Q: The target is an antibiotic biosynthesis monooxygenase from Pseudomonadota, possibly just one domain of it: MAIKFIVAVITAESGHADVVQKTLEAAVPVVRQEPGCLQYELHHDQSKPGRFVMVEQWQDAEALKLHSEAPAFRQLSGVLNGRASLDILDLAKIV

The starting binder is a nanobody: EVQLVESGGGLVQAGGSLRLSCVASGIIIIGKRMAWYRQPPGNERDWVATIRTTGTEYADSVKGRFTVSRDNAKNTLYLQMNSLEPEDTATYYCWDSLFDIWGQGTLVTVSS

Structure prediction before any mutation:
Amino acid sequence: MAIKFIVAVITAESGHADVVQKTLEAAVPVVRQEPGCLQYELHHDQSKPGRFVMVEQWQDAEALKLHSEAPAFRQLSGVLNGRASLDILDLAKIV
Amino acid sequence: EVQLVESGGGLVQAGGSLRLSCVASGIIIIGKRMAWYRQPPGNERDWVATIRTTGTEYADSVKGRFTVSRDNAKNTLYLQMNSLEPEDTATYYCWDSLFDIWGQGTLVTVSS
Repeated sequence: MAIKFIVAVITAESGHADVVQKTLEAAVPVVRQEPGCLQYELHHDQSKPGRFVMVEQWQDAEALKLHSEAPAFRQLSGVLNGRASLDILDLAKIV
Repeated sequence: EVQLVESGGGLVQAGGSLRLSCVASGIIIIGKRMAWYRQPPGNERDWVATIRTTGTEYADSVKGRFTVSRDNAKNTLYLQMNSLEPEDTATYYCWDSLFDIWGQGTLVTVSS
């Protein structure tokens, strides 16, 4: 079973950075309890206010799929809509 | 159940336009890399266009005529096809790259 490496880049629209950050922070403890979540760590881009990065590892593709269907992600995506852009990078580890 | 369902295909004369839709259910498409492919009759499936949050890419054969877009609130991917040519005749499929999920396809026929 192959570990899924994900980086999600979240860029808040002007005036929405605080609510976006608080929403992402609230999701972290919930998502970390999801089956197969190996890593779920929230960062902010120090050079761009309102830009956040979630660094993720999931046990396999099934775990990631269940996460993408889970209430936590649905709720997060609802808050992001109209307030932030989301870019999901599906990564293959080189080294 | 996770599904991608294409619609909007049909018969159109050369030079015409169509807009295809791909409605996702069971998954949320926000932030994902998604694509359109097409399969001409009797041929293999060809890449048409890719969309990511950071931009779009197009096959040379459709560049300038086709535009891919999405509406996150409607969980729907679109393909606007302008200046259609008989060579564009194909079954068009949408694709979710993260989970390797394909729709059932929608047929576009371009008559001369």

Where do they meet?

A: The target offers a helical stretch from Ala61 to Leu80 and a neighbouring strand from Ala84 to Asp90. The nanobody's Val2, Ile28, Leu98 and Phe99 lie against the helical part, while Ile30, Gly31 and Thr53 meet the strand. Numbering runs sequentially along each chain, without an antibody scheme. Every structure, and every gain, loss or tie, is computed rather than measured.

Q: Each trial mutates the working design, the best nanobody so far. The first combines Leu98→Asn and Phe99→Trp in CDR3. Leu98 rests on the target's Leu64 and Asp90, and Phe99 on its Leu64, Lys65 and Ser68. Which direction does predicted binding move?

A: Sharply downward, and no reliable pose emerges. Asparagine may be too polar beside the target's Leu64, or tryptophan too large, but the effects can't be separated.

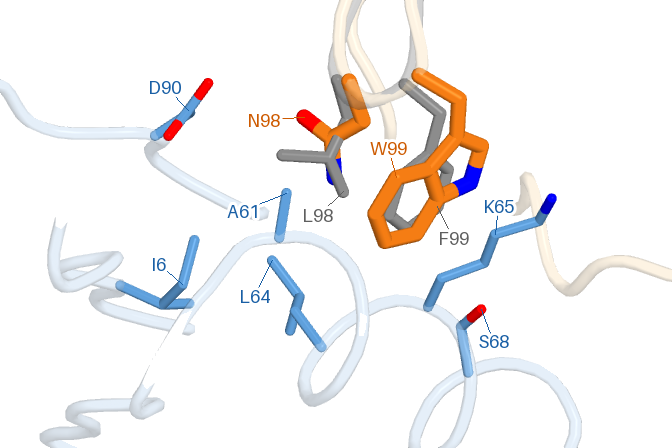
Leu98→Asn and Phe99→Trp overlaid on the earlier pose near Leu64, Lys65, Ser68 and Asp90, with old side chains gray, new ones orange and target residues blue. These views use one predicted model apiece and draw its polar contacts as dashes; the description keeps to bonds found in a majority of the models.

Q: Thr53 in CDR2 hydrogen-bonds to the backbone of the target's Leu86 and lies against Leu86 and Asp87. Does Thr53→Trp sacrifice predicted binding strength?

A: Yes, a great deal, and the nanobody's placement becomes uncertain. Tryptophan lacks threonine's hydroxyl and is probably too bulky so close to the strand.

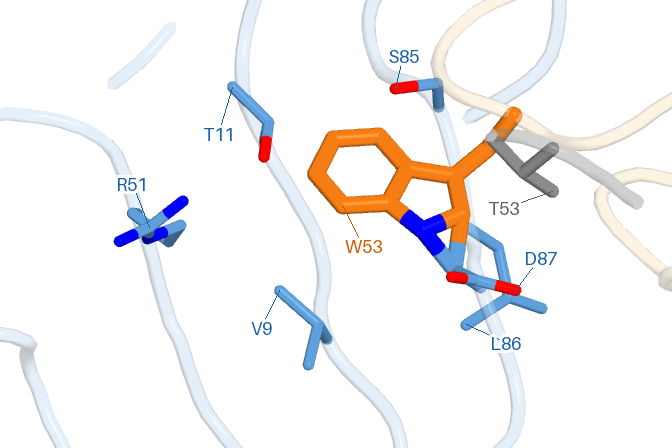
Thr53→Trp beside the target's Ser85, Leu86 and Asp87.

Q: Phe99→Asp replaces the ring lying on the target's Leu64, Lys65 and Ser68. Is this variant predicted to be a poorer binder than the working design?

A: Yes, far poorer, with no dependable model of the complex. Aspartate could in principle pair with Lys65, but this spot seems to need a nonpolar surface over Leu64 and the lysine's hydrocarbon stem.

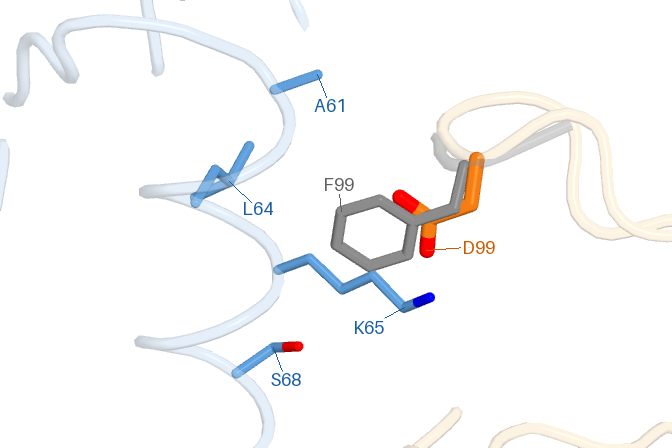
Phe99→Asp overlaid on the earlier pose, by the target's Leu64, Lys65 and Ser68.

Q: Ile28 in CDR1 touches the target's Phe73, Arg74 and Ser77. Going by the predictions, should Ile28→Asp be avoided?

A: No, it boosts predicted binding and joins the working design. Asp28 gives up Phe73 but forms a salt bridge with Arg74 and a hydrogen bond to Ser77, and the nanobody's Ile27 now reaches the target's Ser68. A carboxylate plausibly suits these polar partners.

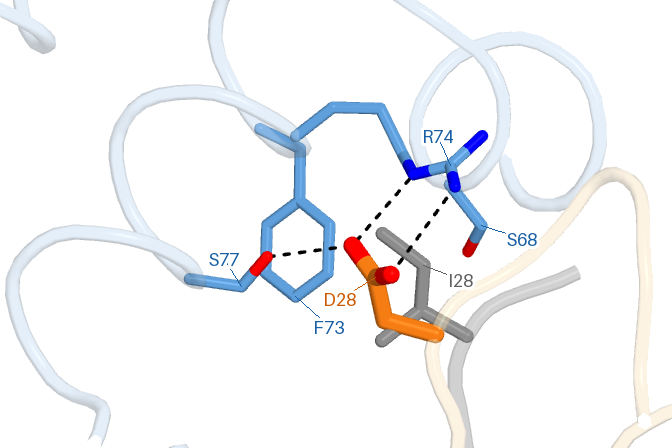
Ile28→Asp among the target's Phe73, Arg74 and Ser77.

Q: Thr54 in CDR2 only grazes the target's Asp87. Say whether Thr54→Ser raises predicted binding.

A: It doesn't; the estimate is about flat, so Thr54 stays. Serine makes no lasting contact, which suggests the missing methyl group contributes little.

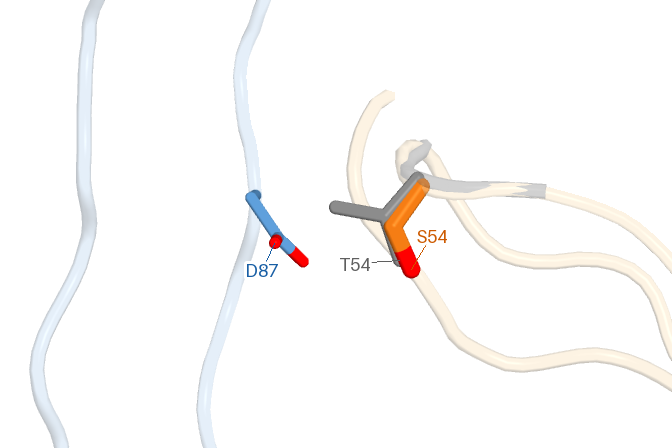
Thr54→Ser near the target's Asp87.

Q: Gly31 in CDR1 makes a backbone-to-backbone hydrogen bond with the target's Ile88. Which way does modelled binding move with Gly31→Met?

A: Steeply downward, without a credible pose. Methionine has the same backbone groups, so the likely trouble is that a side chain won't fit here, or that the loop needs a shape glycine adopts more easily.

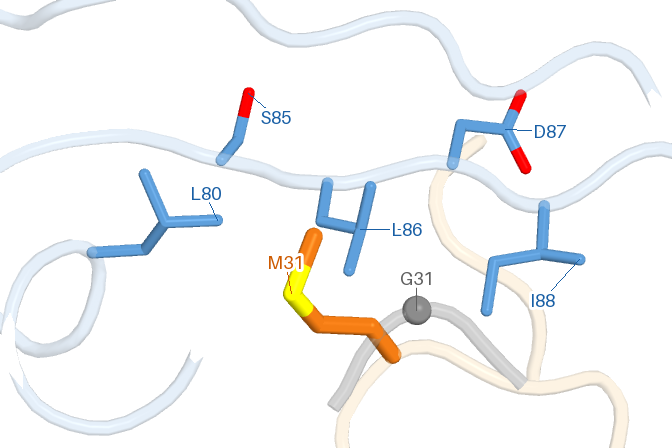
Gly31→Met overlaid on the earlier pose, by the target's Leu86, Asp87 and Ile88.

Q: Asp28→Thr comes with Leu98→Met. Asp28 bonds with the target's Arg74 and Ser77, and Leu98 contacts its Leu64 and Asp90. Does the pair sacrifice predicted strength?

A: Yes, heavily, and the binding arrangement is left unresolved. Threonine can't make the salt bridge, and flexible methionine may fit less snugly than leucine. Either could be responsible.

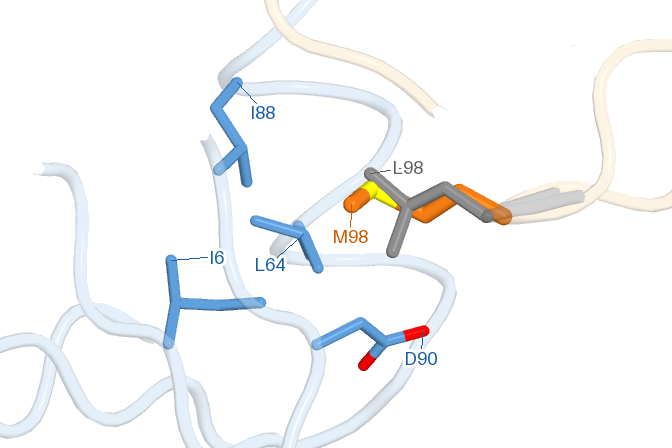
Leu98→Met among the target's Ile6, Leu64, Ile88 and Asp90.

Q: Thr53→Ser alters the residue bonded to the target's Leu86 backbone, and Phe99→Trp enlarges the ring on its Leu64, Lys65 and Ser68. Is this a poorer binder in the predictions?

A: Yes, much poorer, with no trustworthy pose. Serine keeps a hydroxyl, and both variants containing Trp99 fare badly, so suspicion falls on the larger ring, though it is never tried alone.

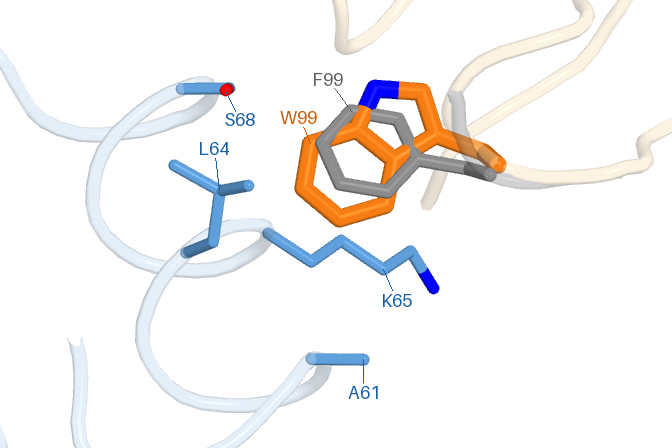
Phe99→Trp overlaid on the earlier pose, by the target's Leu64, Lys65 and Ser68.

Q: In CDR1, Ile30 sits on the target's Leu86 and Lys32 brushes its Ile88. Should Ile30→Phe with Lys32→His be avoided?

A: No, predicted binding rises, and both enter the working design. Phe30 spans the target's Ser77, Leu80, Asn81 and Leu86, while His32 still only skims Ile88. The ring probably helps by filling space between helix and strand, although its effect isn't isolated.

Elsewhere, the nanobody's Leu98 gains the target's Ile88. Its Val2, Ile27 and Asp28 lose the target's Glu69, Ser68 and Arg74, respectively.

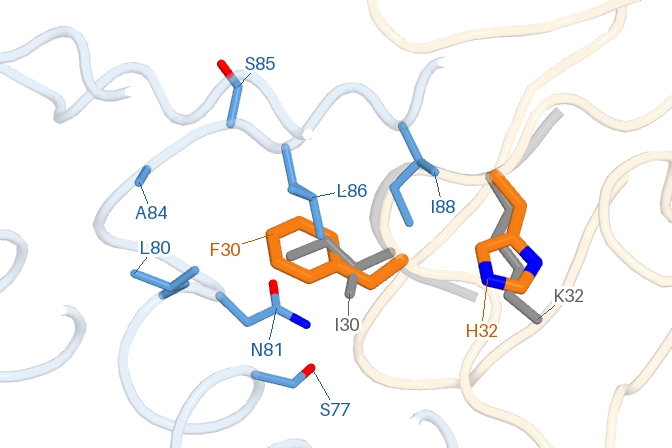
Ile30→Phe and Lys32→His with the target's Ser77, Leu80, Asn81, Leu86 and Ile88.

Q: Phe30→Ile takes that ring away, and Arg52→Asn replaces a CDR2 residue that now forms a salt bridge with the target's Asp87. Say whether the pair raises predicted binding.

A: It doesn't; it lowers it greatly. Ile30 reaches only Leu86 and Asn52 has no stable partner, though the nanobody's Asp28 settles against the target's Ser77. Lost packing and the lost charge pair may both matter.

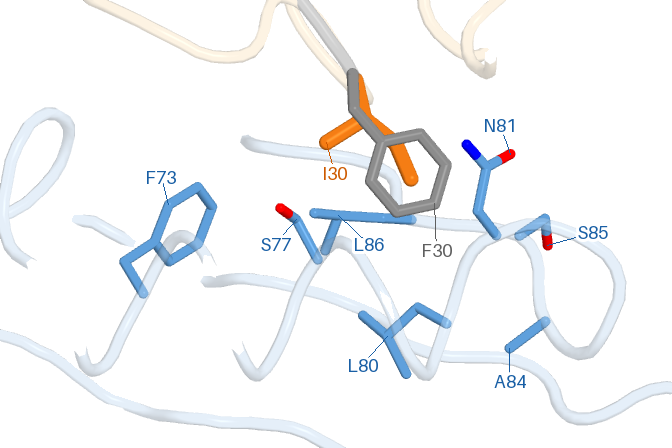
Phe30→Ile by the target's Ser77, Leu80, Asn81 and Leu86.

Q: Asp28 now hydrogen-bonds to the target's Ser77, and Leu98 nestles against its Leu64, Ile88 and Asp90. Where does computed binding go with Asp28→Lys and Leu98→Asn?

A: A long way down, and no convincing complex forms. Lysine may be repelled by the target's Arg74, while asparagine brings a polar group to a largely greasy patch.

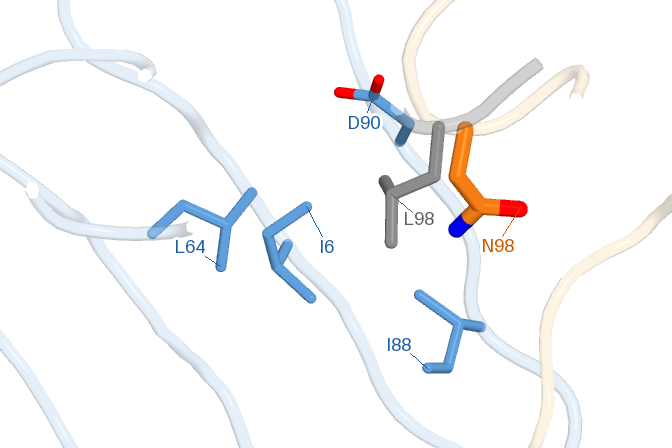
Leu98→Asn among the target's Ile6, Leu64, Ile88 and Asp90.

Q: Phe30→Met changes the ring on the target's Ser77, Leu80, Asn81 and Leu86, and Leu98→Val shortens the side chain on its Leu64, Ile88 and Asp90. Is predicted strength sacrificed?

A: Yes, substantially. Met30 keeps only Leu86, and Val98 makes just glancing contact with the target's Lys4, Leu64, Ile88 and Asp90. Both remain hydrophobic, so shape and reach seem to matter too.

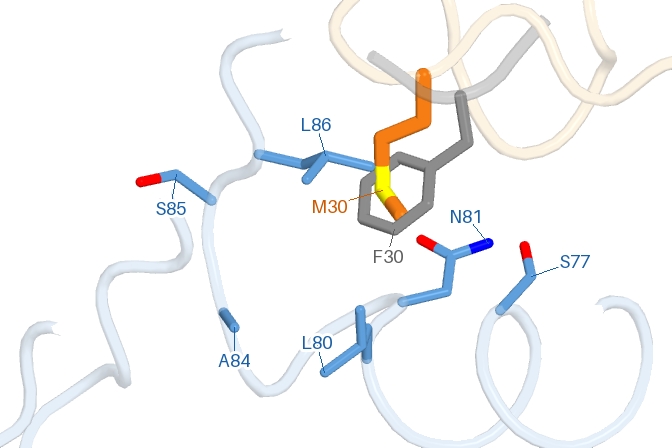
Phe30→Met by the target's Ser77, Leu80, Asn81 and Leu86.

Q: Arg52 pairs with the target's Asp87, and Phe99 covers its Leu64, Lys65 and Ser68. Do Arg52→Leu and Phe99→Asn make a poorer predicted binder than the working design?

A: Yes, by a wide margin, and the pose is in doubt. Leucine can't pair with a carboxylate, and asparagine offers little nonpolar surface, so each could remove an anchor.

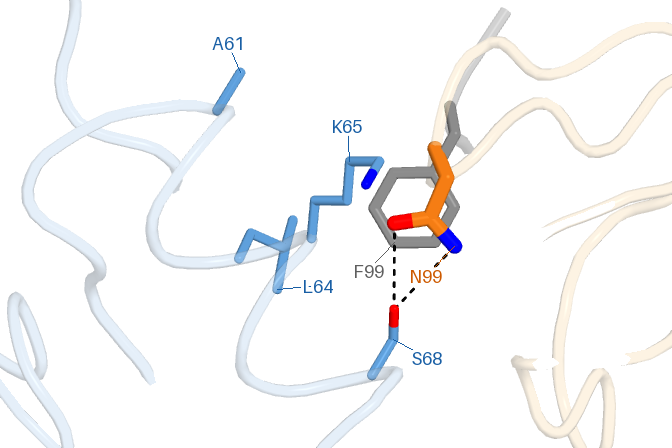
Phe99→Asn by the target's Leu64, Lys65 and Ser68.

Q: Thr54→Ser comes up again, now alongside Phe30 and His32, with Thr54 still at the fringe of the target's Asp87. Should it be avoided?

A: Not necessarily; it's predicted to be roughly neutral, and the working design is unchanged. Ser54 touches Asp87 lightly. The nanobody's Arg52 adds a hydrogen bond to the target's Ile88 backbone, with no evident benefit.

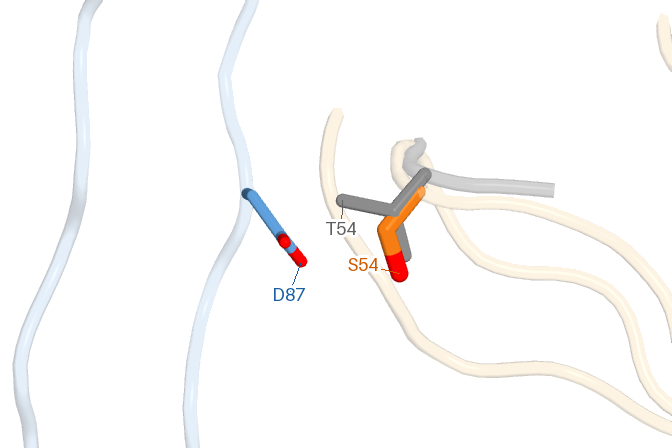
Thr54→Ser next to the target's Asp87.

Q: Thr53→Gly removes the side chain against the target's Leu86 and Asp87, and Leu98→Tyr enlarges the one on its Leu64, Ile88 and Asp90. Say whether they raise modelled binding.

A: They don't; it falls a long way. Gly53 hydrogen-bonds to Asp87 through its backbone, and Tyr98 keeps leucine's partners and adds the target's Ile6. The nanobody's Asp28 gains the target's Phe73, while Phe30 loses Asn81. These contacts don't readily explain so large a drop.

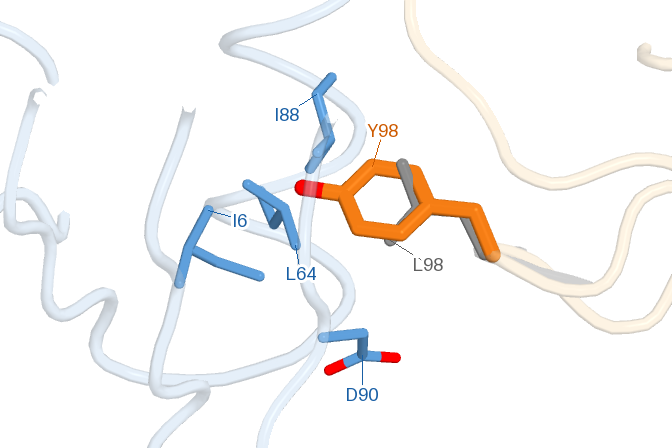
Leu98→Tyr among the target's Ile6, Leu64, Ile88 and Asp90.

Q: Arg52→Lys alters the partner of the target's Asp87, together with Leu98→Tyr at its Leu64, Ile88 and Asp90. Which direction does predicted binding take?

A: Strongly downward, with no settled pose. Lysine keeps the charge but lacks arginine's reach and forked bonding geometry, and tyrosine may crowd its patch. The blame can't be divided.

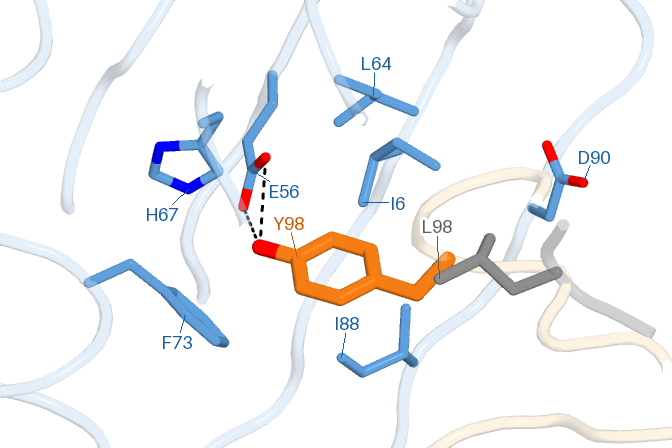
Leu98→Tyr with the target's Ile6, Leu64, His67, Phe73, Ile88 and Asp90.

Q: Asp28→Ile gives up the hydrogen bond to the target's Ser77, and Thr53→Gly the one to its Leu86 backbone. Does this sacrifice predicted strength?

A: No, predicted strength improves, and both join the working design. Ile28 lies on the target's Phe73 and Arg74, and the Gly53 backbone bonds to Asp87. The nanobody's Thr54 now presses on Asp87, while Phe30 loses Asn81.

Aspartate's earlier advantage may have faded once Phe30 and His32 arrived and its Arg74 contact disappeared. Glycine may let CDR2 sit closer to the strand. Neither mutation can be credited alone, but the result points to Tyr98 as the likelier problem in the earlier Gly53 variant.

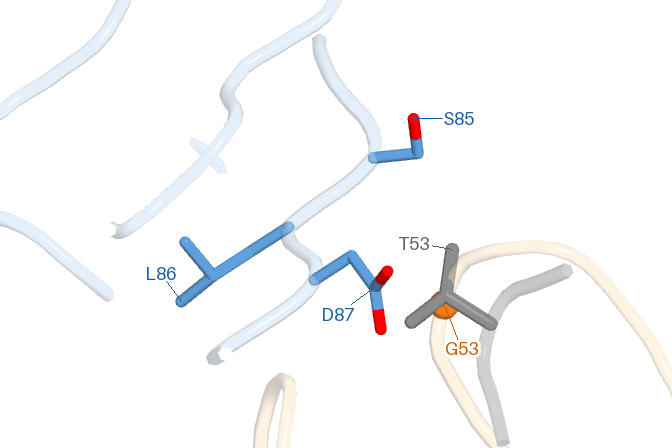
Thr53→Gly along the target's Ser85, Leu86 and Asp87.

Q: Gly31 pairs with the backbone of the target's Ile88, and Arg52 with its Asp87. Is the variant with Gly31→Tyr and Arg52→Lys predicted to bind more poorly?

A: Yes, far more poorly, and it can't be placed with confidence. Tyrosine probably meets the same obstacle as methionine at position 31, and lysine may weaken the salt bridge.

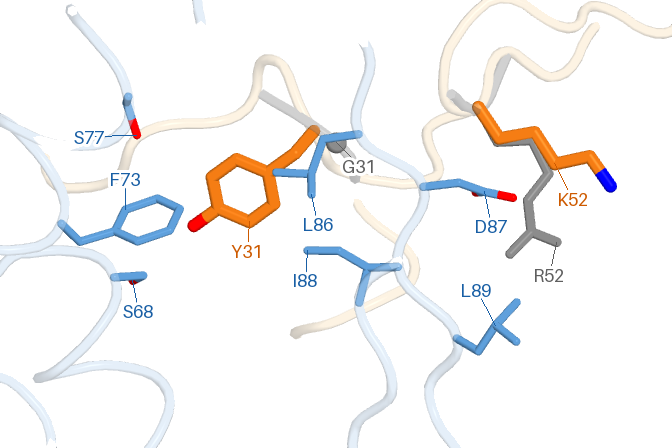
Gly31→Tyr and Arg52→Lys near the target's Leu86, Asp87, Ile88 and Leu89.

Q: Which design is best overall?

A: The working design, which differs from the start by Ile30→Phe, Lys32→His and Thr53→Gly, with position 28 back at isoleucine. It is predicted to bind far better than the start, through a confidently modelled interface.

Its sequence is: EVQLVESGGGLVQAGGSLRLSCVASGIIIFGHRMAWYRQPPGNERDWVATIRGTGTEYADSVKGRFTVSRDNAKNTLYLQMNSLEPEDTATYYCWDSLFDIWGQGTLVTVSS

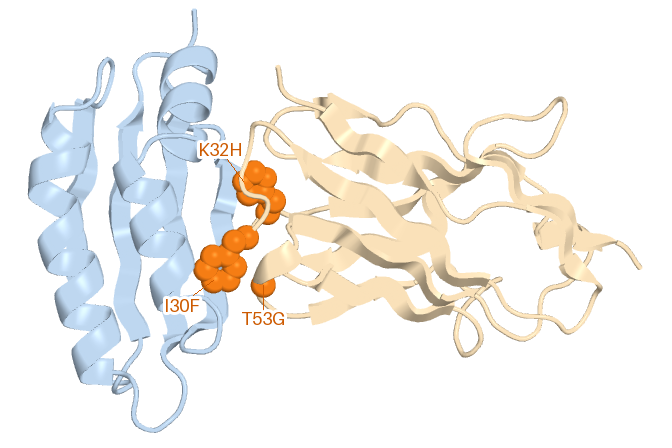
The whole final complex, with the target pale blue, the binder pale orange and side chains that differ from the start as orange spheres.

Q: What does this target want from a binder?

A: The predictions favor well-fitted hydrophobic side chains around the helical stretch: Phe30 on the target's Ser77, Leu80 and Leu86, Leu98 on its Leu64, Ile88 and Asp90, and Phe99 on its Leu64, Lys65 and Ser68. Along the strand they favor close backbone contact, with Gly31 bonded to the target's Ile88 and Gly53 to its Asp87, which also takes a salt bridge from Arg52.

Binder position 28 suits aspartate or isoleucine depending on the rest of the design, and position 54 accepts threonine or serine. The predictions disfavor bulk at 31 and 53 and small polar residues at 99. Every variant replacing Arg52, Leu98 or Phe30 also fares much worse, so those are best kept, though each such variant carries a second mutation.